# Reading a nanobody interface on a DUF7768 domain

A tyrosine sits partway along a helix of the target, with a run of arginines toward one end and an alanine and a glutamine toward the other. That helix and a neighbouring loop form the site discussed here, on a DUF7768 domain-containing protein from Bacillota. The binder is a nanobody. All structures and binding outcomes below are computed predictions, and none comes from an assay.

Target sequence, possibly one domain of the protein: MQDRKLIYIASPLKGDIERNIRRATGYCRYVYAQGGIPLAPHVIFTQFLEDGIPADREAGRAMGLTLLAKCQELWAFGEPVSEGMKAEIAAAEAKGIKVRRFNNRCEPLEM

Starting nanobody: EVQLVESGGGLVQPGGSLTLSCAASGSTSRIFYMAWYRQAPGKKRELVAGIYPFDDTDYMDSVKGRFTISRDNAKNSVYLQMNSLRAEDTAVYYCAAKTVGLGPDTKYWGQGTLVTVSS

The two are predicted to dock like this:
């Protein structure tokens, strides 16, 4: 088997949280179909952290950035880029982690 | 390879309803999403509604509450239920499917079906 890249998925969570989680799960499916190992910490973190609690939100952001540092690429889905996504993209760029941008239909934005 | 066949277009009065159908055949297991687009004369082709993995759906603003996209996986088909039709909905409607894999993503289009909303 070829080594699969570990790919951090950045996508919106705030707003319609249930729909955003469902969309993020679809992005995971797309990454898998492209041969990568999807990592969407915000999907898992919602199972035990409450976004309405500031300490939980900050913990989720911090843990997400720790996991991002372990990934080979960051793939960002959705337009416009949310504030949380901006922070993740900036962190990836600072660490030399390749960033790819997609819309909600998993179409590349830099065509 | 995926083939898409649309049906259900026609002439309808304002306020009326139509159901569009799109049957997919061929390499359907690689389909990632299916969608309906439309193109009115002199306008760009625009996304009307899409259905994505885990039944996530999306609609253009002007059709929200009037149109419903749905899927029958057993028949490899998607449907667009169009209610409360307006003259502005007149267009050729196209079914589209995106396939994914290790190679380049590929989008397939049907031939289109004409919907005319007129008195």
């Amino acid at each position: 088997m070829q080594d699969r890249k570990l790919i951090y998925i950045a996508s919106p969570l705030k707003g319609d949280i249930e729909r955003n989680i469902r969309r993020a799960t679809g992005y995971c499916r797309y990454v898998y179909a492209q041969g990568g190992i999807p990592l969407a910490p915000h999907v898992i973190f919602t199972q035990f952290l409450e976004d309405g609690i500031p300490a939980d939100r900050e913990a989720g952001r911090a843990m997400g950035l720790t996991l991002l540092a372990k990934c080979q690429e960051l793939w960002a889905f959705g337009e416009p880029v949310s504030e949380g996504m901006k922070a993740e993209i900036a962190a990836a760029e600072a660490k030399g982690i390749k960033v790819r941008r997609f819309n909600n239909r998993c179409e590349p934005l830099e065509m | 390879e995926v083939q898409l066949v649309e049906s259900g277009g026609g002439l309808v009065q304002p306020g009326g309803s139509l159901t569009l159908s799109c049957a997919a055949s061929g390499s359907t297991s690689r389909i990632f999403y299916m969608a309906w687009y439309r193109q009115a004369p002199g306008k760009k082709r625009e996304l009307v509604a899409g259905i994505y993995p885990f039944d996530d759906t999306d609609y253009m603003d002007s059709v929200k509450g009037r149109f419903t996209i749905s899927r029958d996986n057993a028949k490899n088909s998607v449907y667009l239920q169009m209610n409360s039709l307006r003259a502005e909905d007149t267009a050729v409607y196209y079914c589209a499917a995106k396939t994914v894999g290790l190679g380049p993503d590929t989008k397939y289009w049907g031939q289109g079906t004409l919907v005319t909303v007129s008195s």

Numbering runs sequentially along each chain, with no antibody scheme applied. Every mutation is in the binder, and each trial is built on the running best and compared with it.

## The arginine cluster and the target's loop

Trial 1 puts glycine in place of Asp56, a CDR2 residue that forms salt bridges with target Arg19 and Arg23 and rests against target Arg22. From what the model says, this likely diminishes binding, so Asp56 stays. The variant cannot be placed reliably, but a reasonable inference is that this positively charged patch needs the carboxylate that glycine lacks.

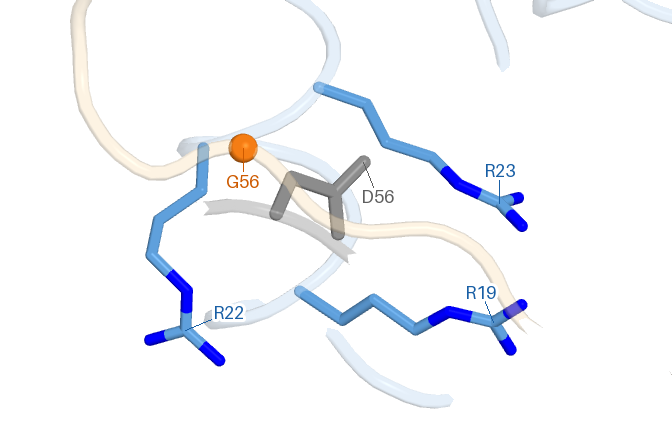
Glycine (orange) in place of binder Asp56 (gray), with target Arg19, Arg22 and Arg23 in blue. In every panel, a dashed line is a polar contact in that particular model; the text counts only contacts that most of the models share.

Trial 2 puts threonine in place of Lys98 in CDR3, which hydrogen-bonds to the backbone of target Arg105 and Cys106. Following the mutation, predicted binding is reduced, and Lys98 stays. No dependable pose emerges. Threonine is probably too short to reach the backbone carbonyls available to lysine.

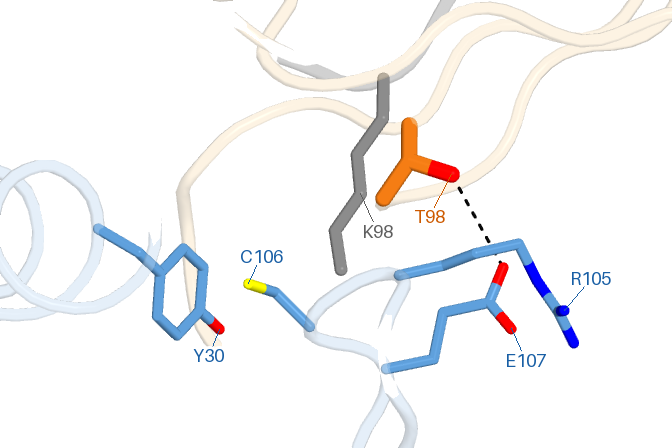
Threonine in place of binder Lys98, with target Tyr30, Arg105, Cys106 and Glu107.

## The edges of the site

Trial 3 combines proline in place of Leu102 with arginine in place of Pro104, both in CDR3. Leu102 only grazes target Ala33, and Pro104 has no consistent partner. This variant's predicted binding is stronger than that of the running best, and both mutations carry forward. Pro102 now lies against target Gln34, while binder Arg104 makes no lasting contact. Moving the proline may shape the loop to suit the end of the helix, though neither mutation can be credited alone.

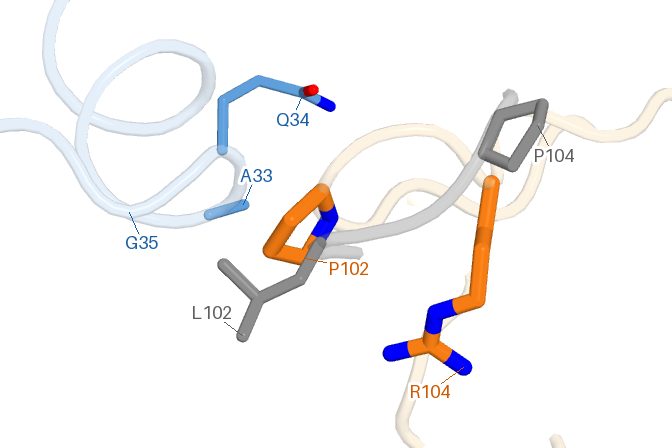
Proline in place of binder Leu102 and arginine in place of binder Pro104, with target Ala33, Gln34 and Gly35.

Trial 4 puts serine in place of Tyr33, a CDR1 residue hydrogen-bonded to target Glu107. With the binder modified this way, its computed affinity rises, and Ser33 joins the running best. Serine itself has no regular contact with the target, but binder Val100 now also meets target Gln34, and binder Gly103 gains a backbone hydrogen bond to that glutamine. Removing the bulky ring may let CDR3 settle closer to the helix.

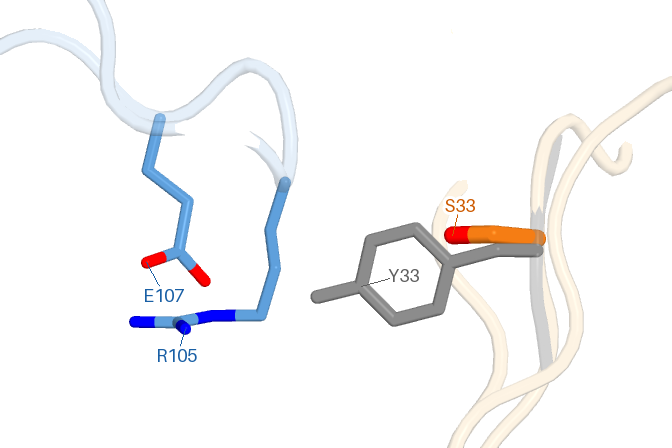
Serine in place of binder Tyr33, with target Arg105 and Glu107.

## Polar contacts along the helix and loop

Trial 5 pairs lysine in place of Asp58 with serine in place of Asp105. Asp58, in CDR2, forms salt bridges with target Arg19 and Arg23. Asp105, in CDR3, lies against target Tyr30 and hydrogen-bonds to it and to target Gln34. The model suggests that the pair severely hinders recognition of the target, and neither is kept. There is no trustworthy pose to inspect. Lysine would bring positive charge up to the arginines, and serine might fall short of aspartate's partners, but their shares of the loss are unknown.

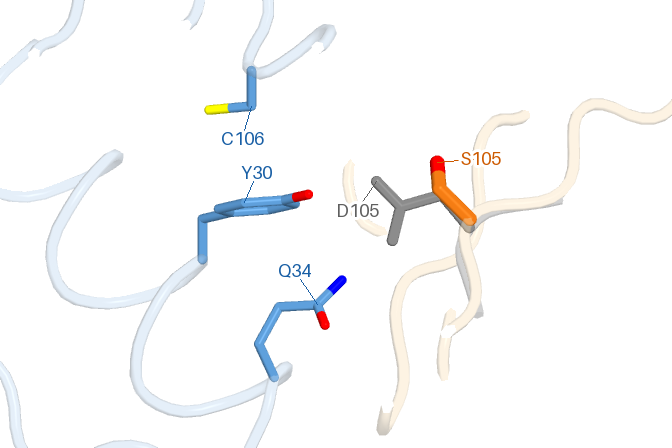
Serine in place of binder Asp105, laid onto the earlier design's pose, with target Tyr30, Gln34 and Cys106.

Trial 6 puts isoleucine in place of Asp105, changing only this partner of target Tyr30 and Gln34. In terms of predicted binding, the variant is far inferior to the running best, so Asp105 stays. Isoleucine merely brushes those residues, and its side chain cannot hydrogen-bond. Binder Asp58 also loses its salt bridges, and binder Lys98 its bond to target Arg105, which suggests that Asp105 helps position the whole nanobody.

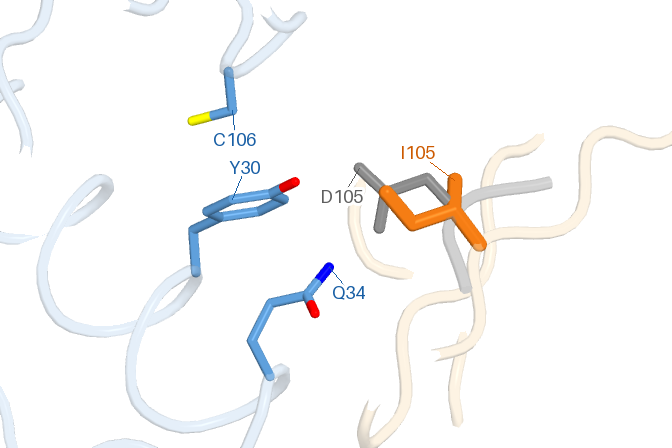
Isoleucine in place of binder Asp105, with target Tyr30, Gln34 and Cys106.

Trial 7 brings arginine in place of Lys98 and isoleucine in place of Pro102. The lysine bonds to the backbone of target Arg105 and Cys106, and the proline rests on target Gln34. From what the model says, binding is likely about unchanged, and the running best stands. Arg98 keeps the backbone bonds, consistent with a need for a long, positive hydrogen-bond donor. Ile102 sits against target Gly35. Binder Gly101 and Gly103 lose their bonds to target Gln34, and binder Asp105 its bond to target Tyr30. The contacts do not explain why this costs so little.

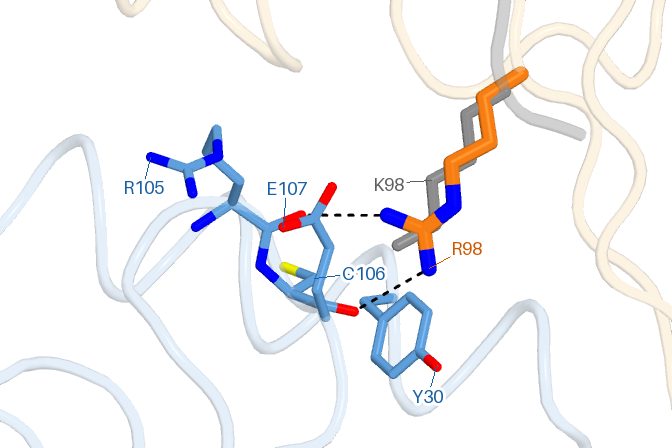
Arginine in place of binder Lys98, with target Tyr30, Arg105, Cys106 and Glu107.

## Where the helix meets the loop

Trial 8 puts methionine in place of Tyr52, a CDR2 residue that leans on target Arg105. Following the mutation, modelled binding is enhanced, and Met52 carries forward. It touches the same arginine, so the contacts alone do not account for the gain. A flexible, nonpolar chain may fit along the arginine's hydrocarbon stem better than a rigid ring does.

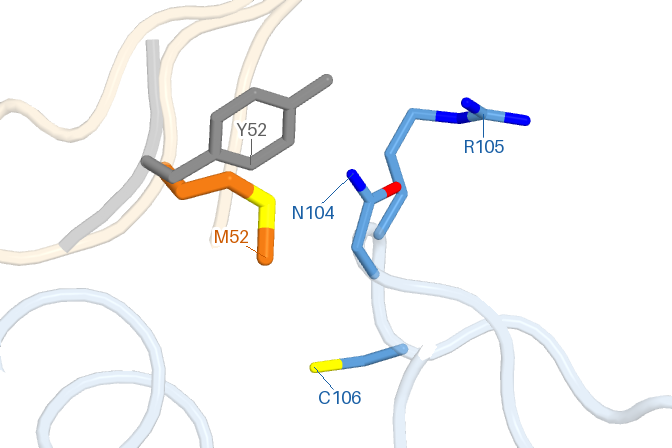
Methionine in place of binder Tyr52, with target Asn104, Arg105 and Cys106.

Trial 9 combines proline in place of Phe32 with aspartate in place of Gly103. Phe32, in CDR1, nestles against target Arg29, Tyr30 and Cys106, spanning helix and loop, while the Gly103 backbone bonds to target Gln34. This variant's computed binding is far weaker than that of the running best, and both mutations are dropped. Its position on the target is uncertain. Proline removes the aromatic ring and aspartate may restrict a glycine turn, so either or both could be responsible.

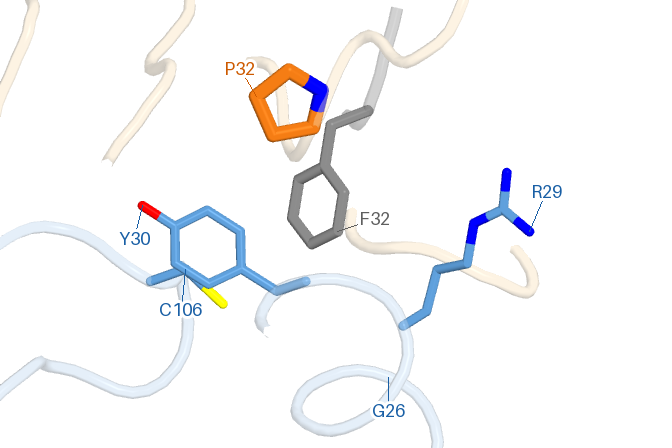
Proline in place of binder Phe32, with target Gly26, Arg29, Tyr30 and Cys106.

Trial 10 puts tryptophan in place of Phe32, offering a larger ring to target Arg29, Tyr30 and Cys106. With this change, predicted affinity falls sharply, and Phe32 stays. Tryptophan keeps those partners and adds target Gly26. However, binder Val100 comes away from target Ala33 and Gln34, and binder Gly103 loses its bond to that glutamine. The extra bulk seems to prop CDR3 off the helix, so a local gain in contact can be paid for elsewhere.

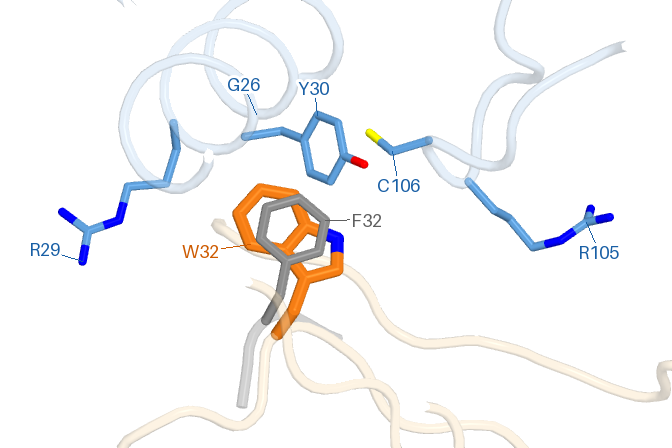
Tryptophan in place of binder Phe32, with target Gly26, Arg29, Tyr30, Arg105 and Cys106.

Trial 11 puts isoleucine in place of Phe54, the CDR2 ring covering target Thr25 and Gly26. The model suggests that this hinders recognition, so Phe54 is retained. Isoleucine reaches only the threonine. Glycine leaves a flat, exposed spot on a helix, and a ring probably covers it better than a branched chain can.

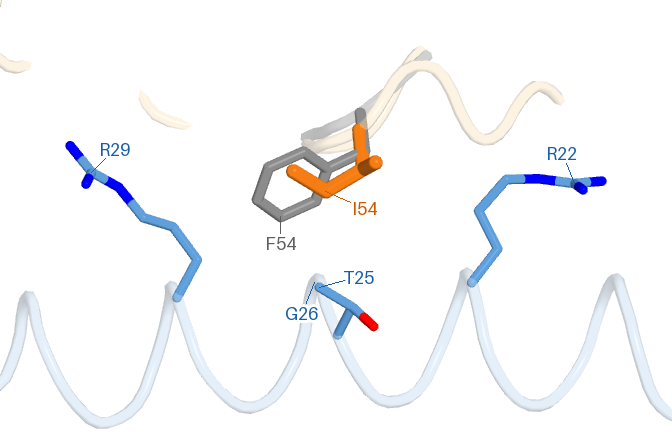
Isoleucine in place of binder Phe54, with target Arg22, Thr25, Gly26 and Arg29.

Trial 12 puts asparagine in place of Met52, which lies along target Arg105. For binding the target, this is expected to make the nanobody far inferior to the running best, and Met52 stays. Asparagine leaves that arginine and only skims target Arg22 and Gly26. Both tyrosine and methionine supply reach and nonpolar surface, which a short amide presumably cannot replace.

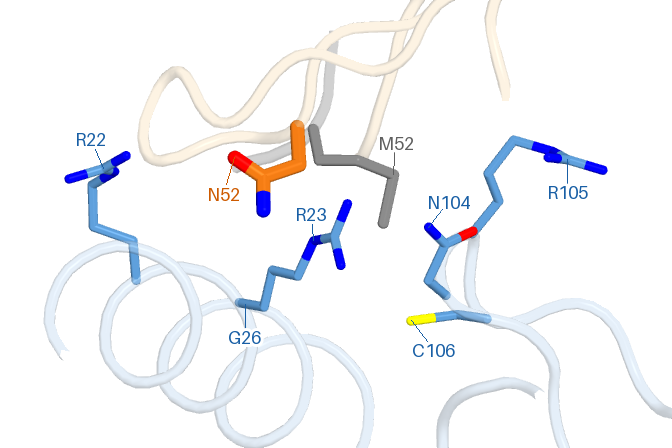
Asparagine in place of binder Met52, with target Arg22, Arg23, Gly26, Asn104, Arg105 and Cys106.

## The length of the helix

Trial 13 pairs valine in place of Phe32 with glutamine in place of Gly101. The ring contacts target Arg29, Tyr30 and Cys106, and the CDR3 glycine bonds through its backbone to target Gln34. From what the model says, the pair likely diminishes binding a great deal, and neither is kept. Val32 hardly reaches target Ala33, Gln101 has only faint contact with target Ala33 and Gln34, and binder Asp58 loses its salt bridge to target Arg23. Valine may underfill the ring's space and glutamine may crowd the turn, but this trial cannot separate the effects.

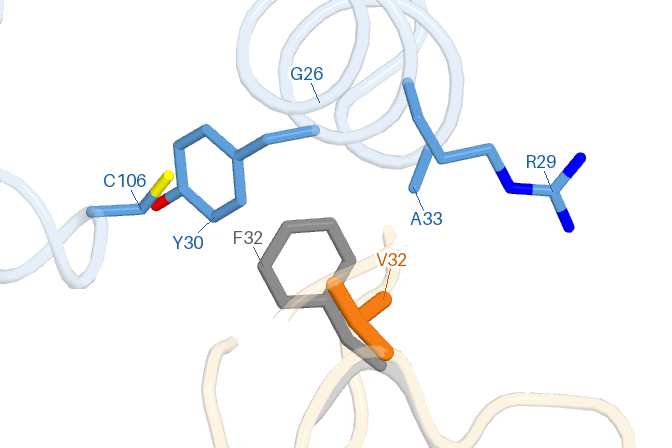
Valine in place of binder Phe32, with target Gly26, Arg29, Tyr30, Ala33 and Cys106.

Trial 14 puts valine in place of Thr57 in CDR2, whose backbone hydrogen-bonds to target Arg19. Following the mutation, predicted binding is essentially unaltered, and the running best keeps Thr57. Valine makes the same bond. Because the contact runs through the main chain, a side chain of similar shape probably serves equally well.

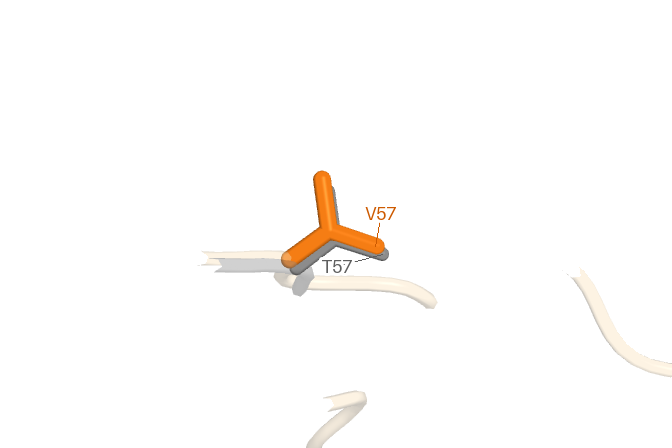
Valine in place of binder Thr57, with no target residue near enough to be drawn.

Trial 15 puts proline in place of Val100, which sits in CDR3 against target Tyr30, Ala33 and Gln34. This variant's modelled binding is on par with that of the running best, so Val100 stays. Proline covers the same residues. Target Gln34 loses its hydrogen bonds to binder Gly103 and Asp105 but picks up the backbone of binder Arg104. A compact nonpolar residue seems sufficient here, and the new bond may partly offset the losses.

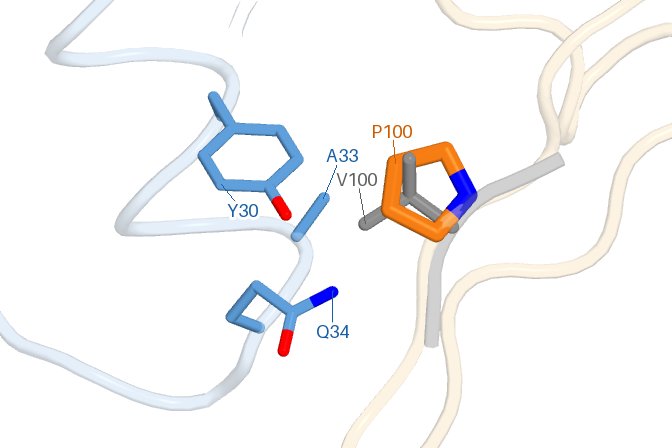
Proline in place of binder Val100, with target Tyr30, Ala33 and Gln34.

## Beside the target's Tyr30

Trial 16 puts tyrosine in place of Phe32, adding a hydroxyl to the ring that meets target Arg29, Tyr30 and Cys106. With the binder so modified, its computed affinity falls, and Phe32 is retained. Tyrosine preserves the packing and adds a hydrogen bond to the backbone of target Gly26, so the contacts offer no obvious cause. Stripping water from the hydroxyl may cost more than the new bond repays.

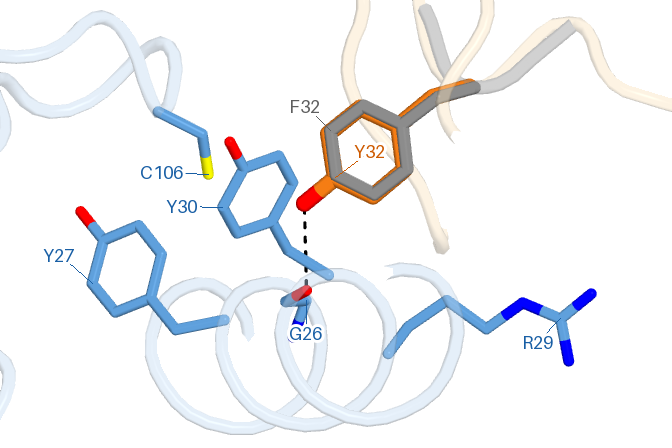
Tyrosine in place of binder Phe32, with target Gly26, Tyr27, Arg29, Tyr30 and Cys106.

Trial 17 combines glycine in place of Phe32 with phenylalanine in place of Arg104. Phe32 rests on target Arg29, Tyr30 and Cys106, whereas binder Arg104 just grazes target Gln34. The model suggests that this greatly hinders recognition, and the running best stands. Gly32 has no persistent contact. Phe104 bonds through its backbone to target Gln34, but binder Pro102 slips off that residue. Losing the ring at position 32 is a plausible cause, though neither mutation is tested alone.

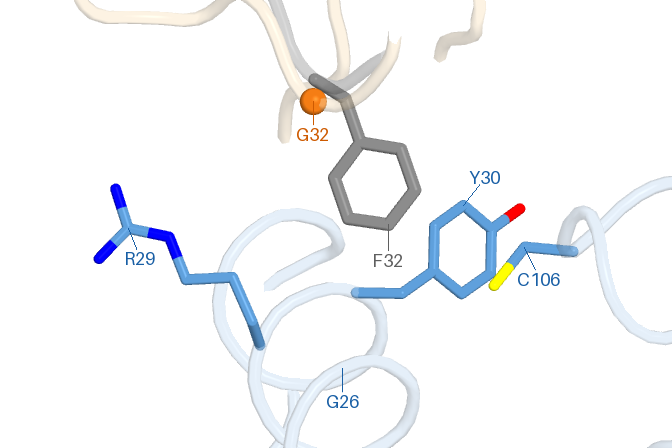
Glycine in place of binder Phe32, with target Gly26, Arg29, Tyr30 and Cys106.

## The whole interface

The overall best is the design from trial 8. It carries serine in place of Tyr33, methionine in place of Tyr52, proline in place of Leu102 and arginine in place of Pro104. Its predicted binding is far better than that of the start, and the modelled interface is moderately confident.

Final nanobody: EVQLVESGGGLVQPGGSLTLSCAASGSTSRIFSMAWYRQAPGKKRELVAGIMPFDDTDYMDSVKGRFTISRDNAKNSVYLQMNSLRAEDTAVYYCAAKTVGPGRDTKYWGQGTLVTVSS

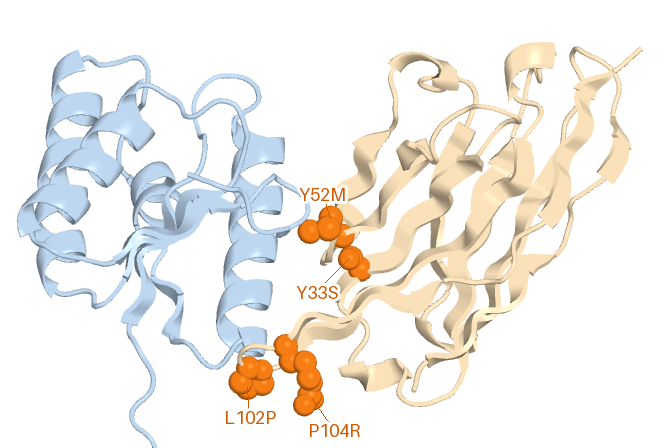
The final complex, with the target in pale blue, the binder in pale orange and the side chains that differ from the start as orange spheres.

So what does this target want? At the centre, the predictions favor phenylalanine at binder position 32, against target Arg29, Tyr30 and Cys106. Even tyrosine and tryptophan fare worse, and smaller residues, tried only alongside other mutations, appear only in far poorer variants. Nearby, they favor a flat ring at binder position 54 over target Gly26, a long nonpolar chain at 52 against target Arg105, and serine over tyrosine at 33.

Around that core, the favored design matches charges and hydrogen bonds. Binder Asp56 and Asp58 face target Arg19 and Arg23, binder Asp105 engages target Tyr30 and Gln34, and a long basic side chain at binder position 98 reaches the backbone of the target's loop. Binder Lys107 pairs with target Glu107, and framework Leu47 touches target Arg105, though neither binder residue is varied here.

At the end of the helix, the predictions favor a compact nonpolar residue at binder position 100 and a CDR3 turn that presents its backbone to target Gln34, with some freedom in which bonds form. They argue against removing the aspartates, shortening binder residue 98, putting a short polar residue at 52, or altering the ring at 32 for the sake of an extra contact.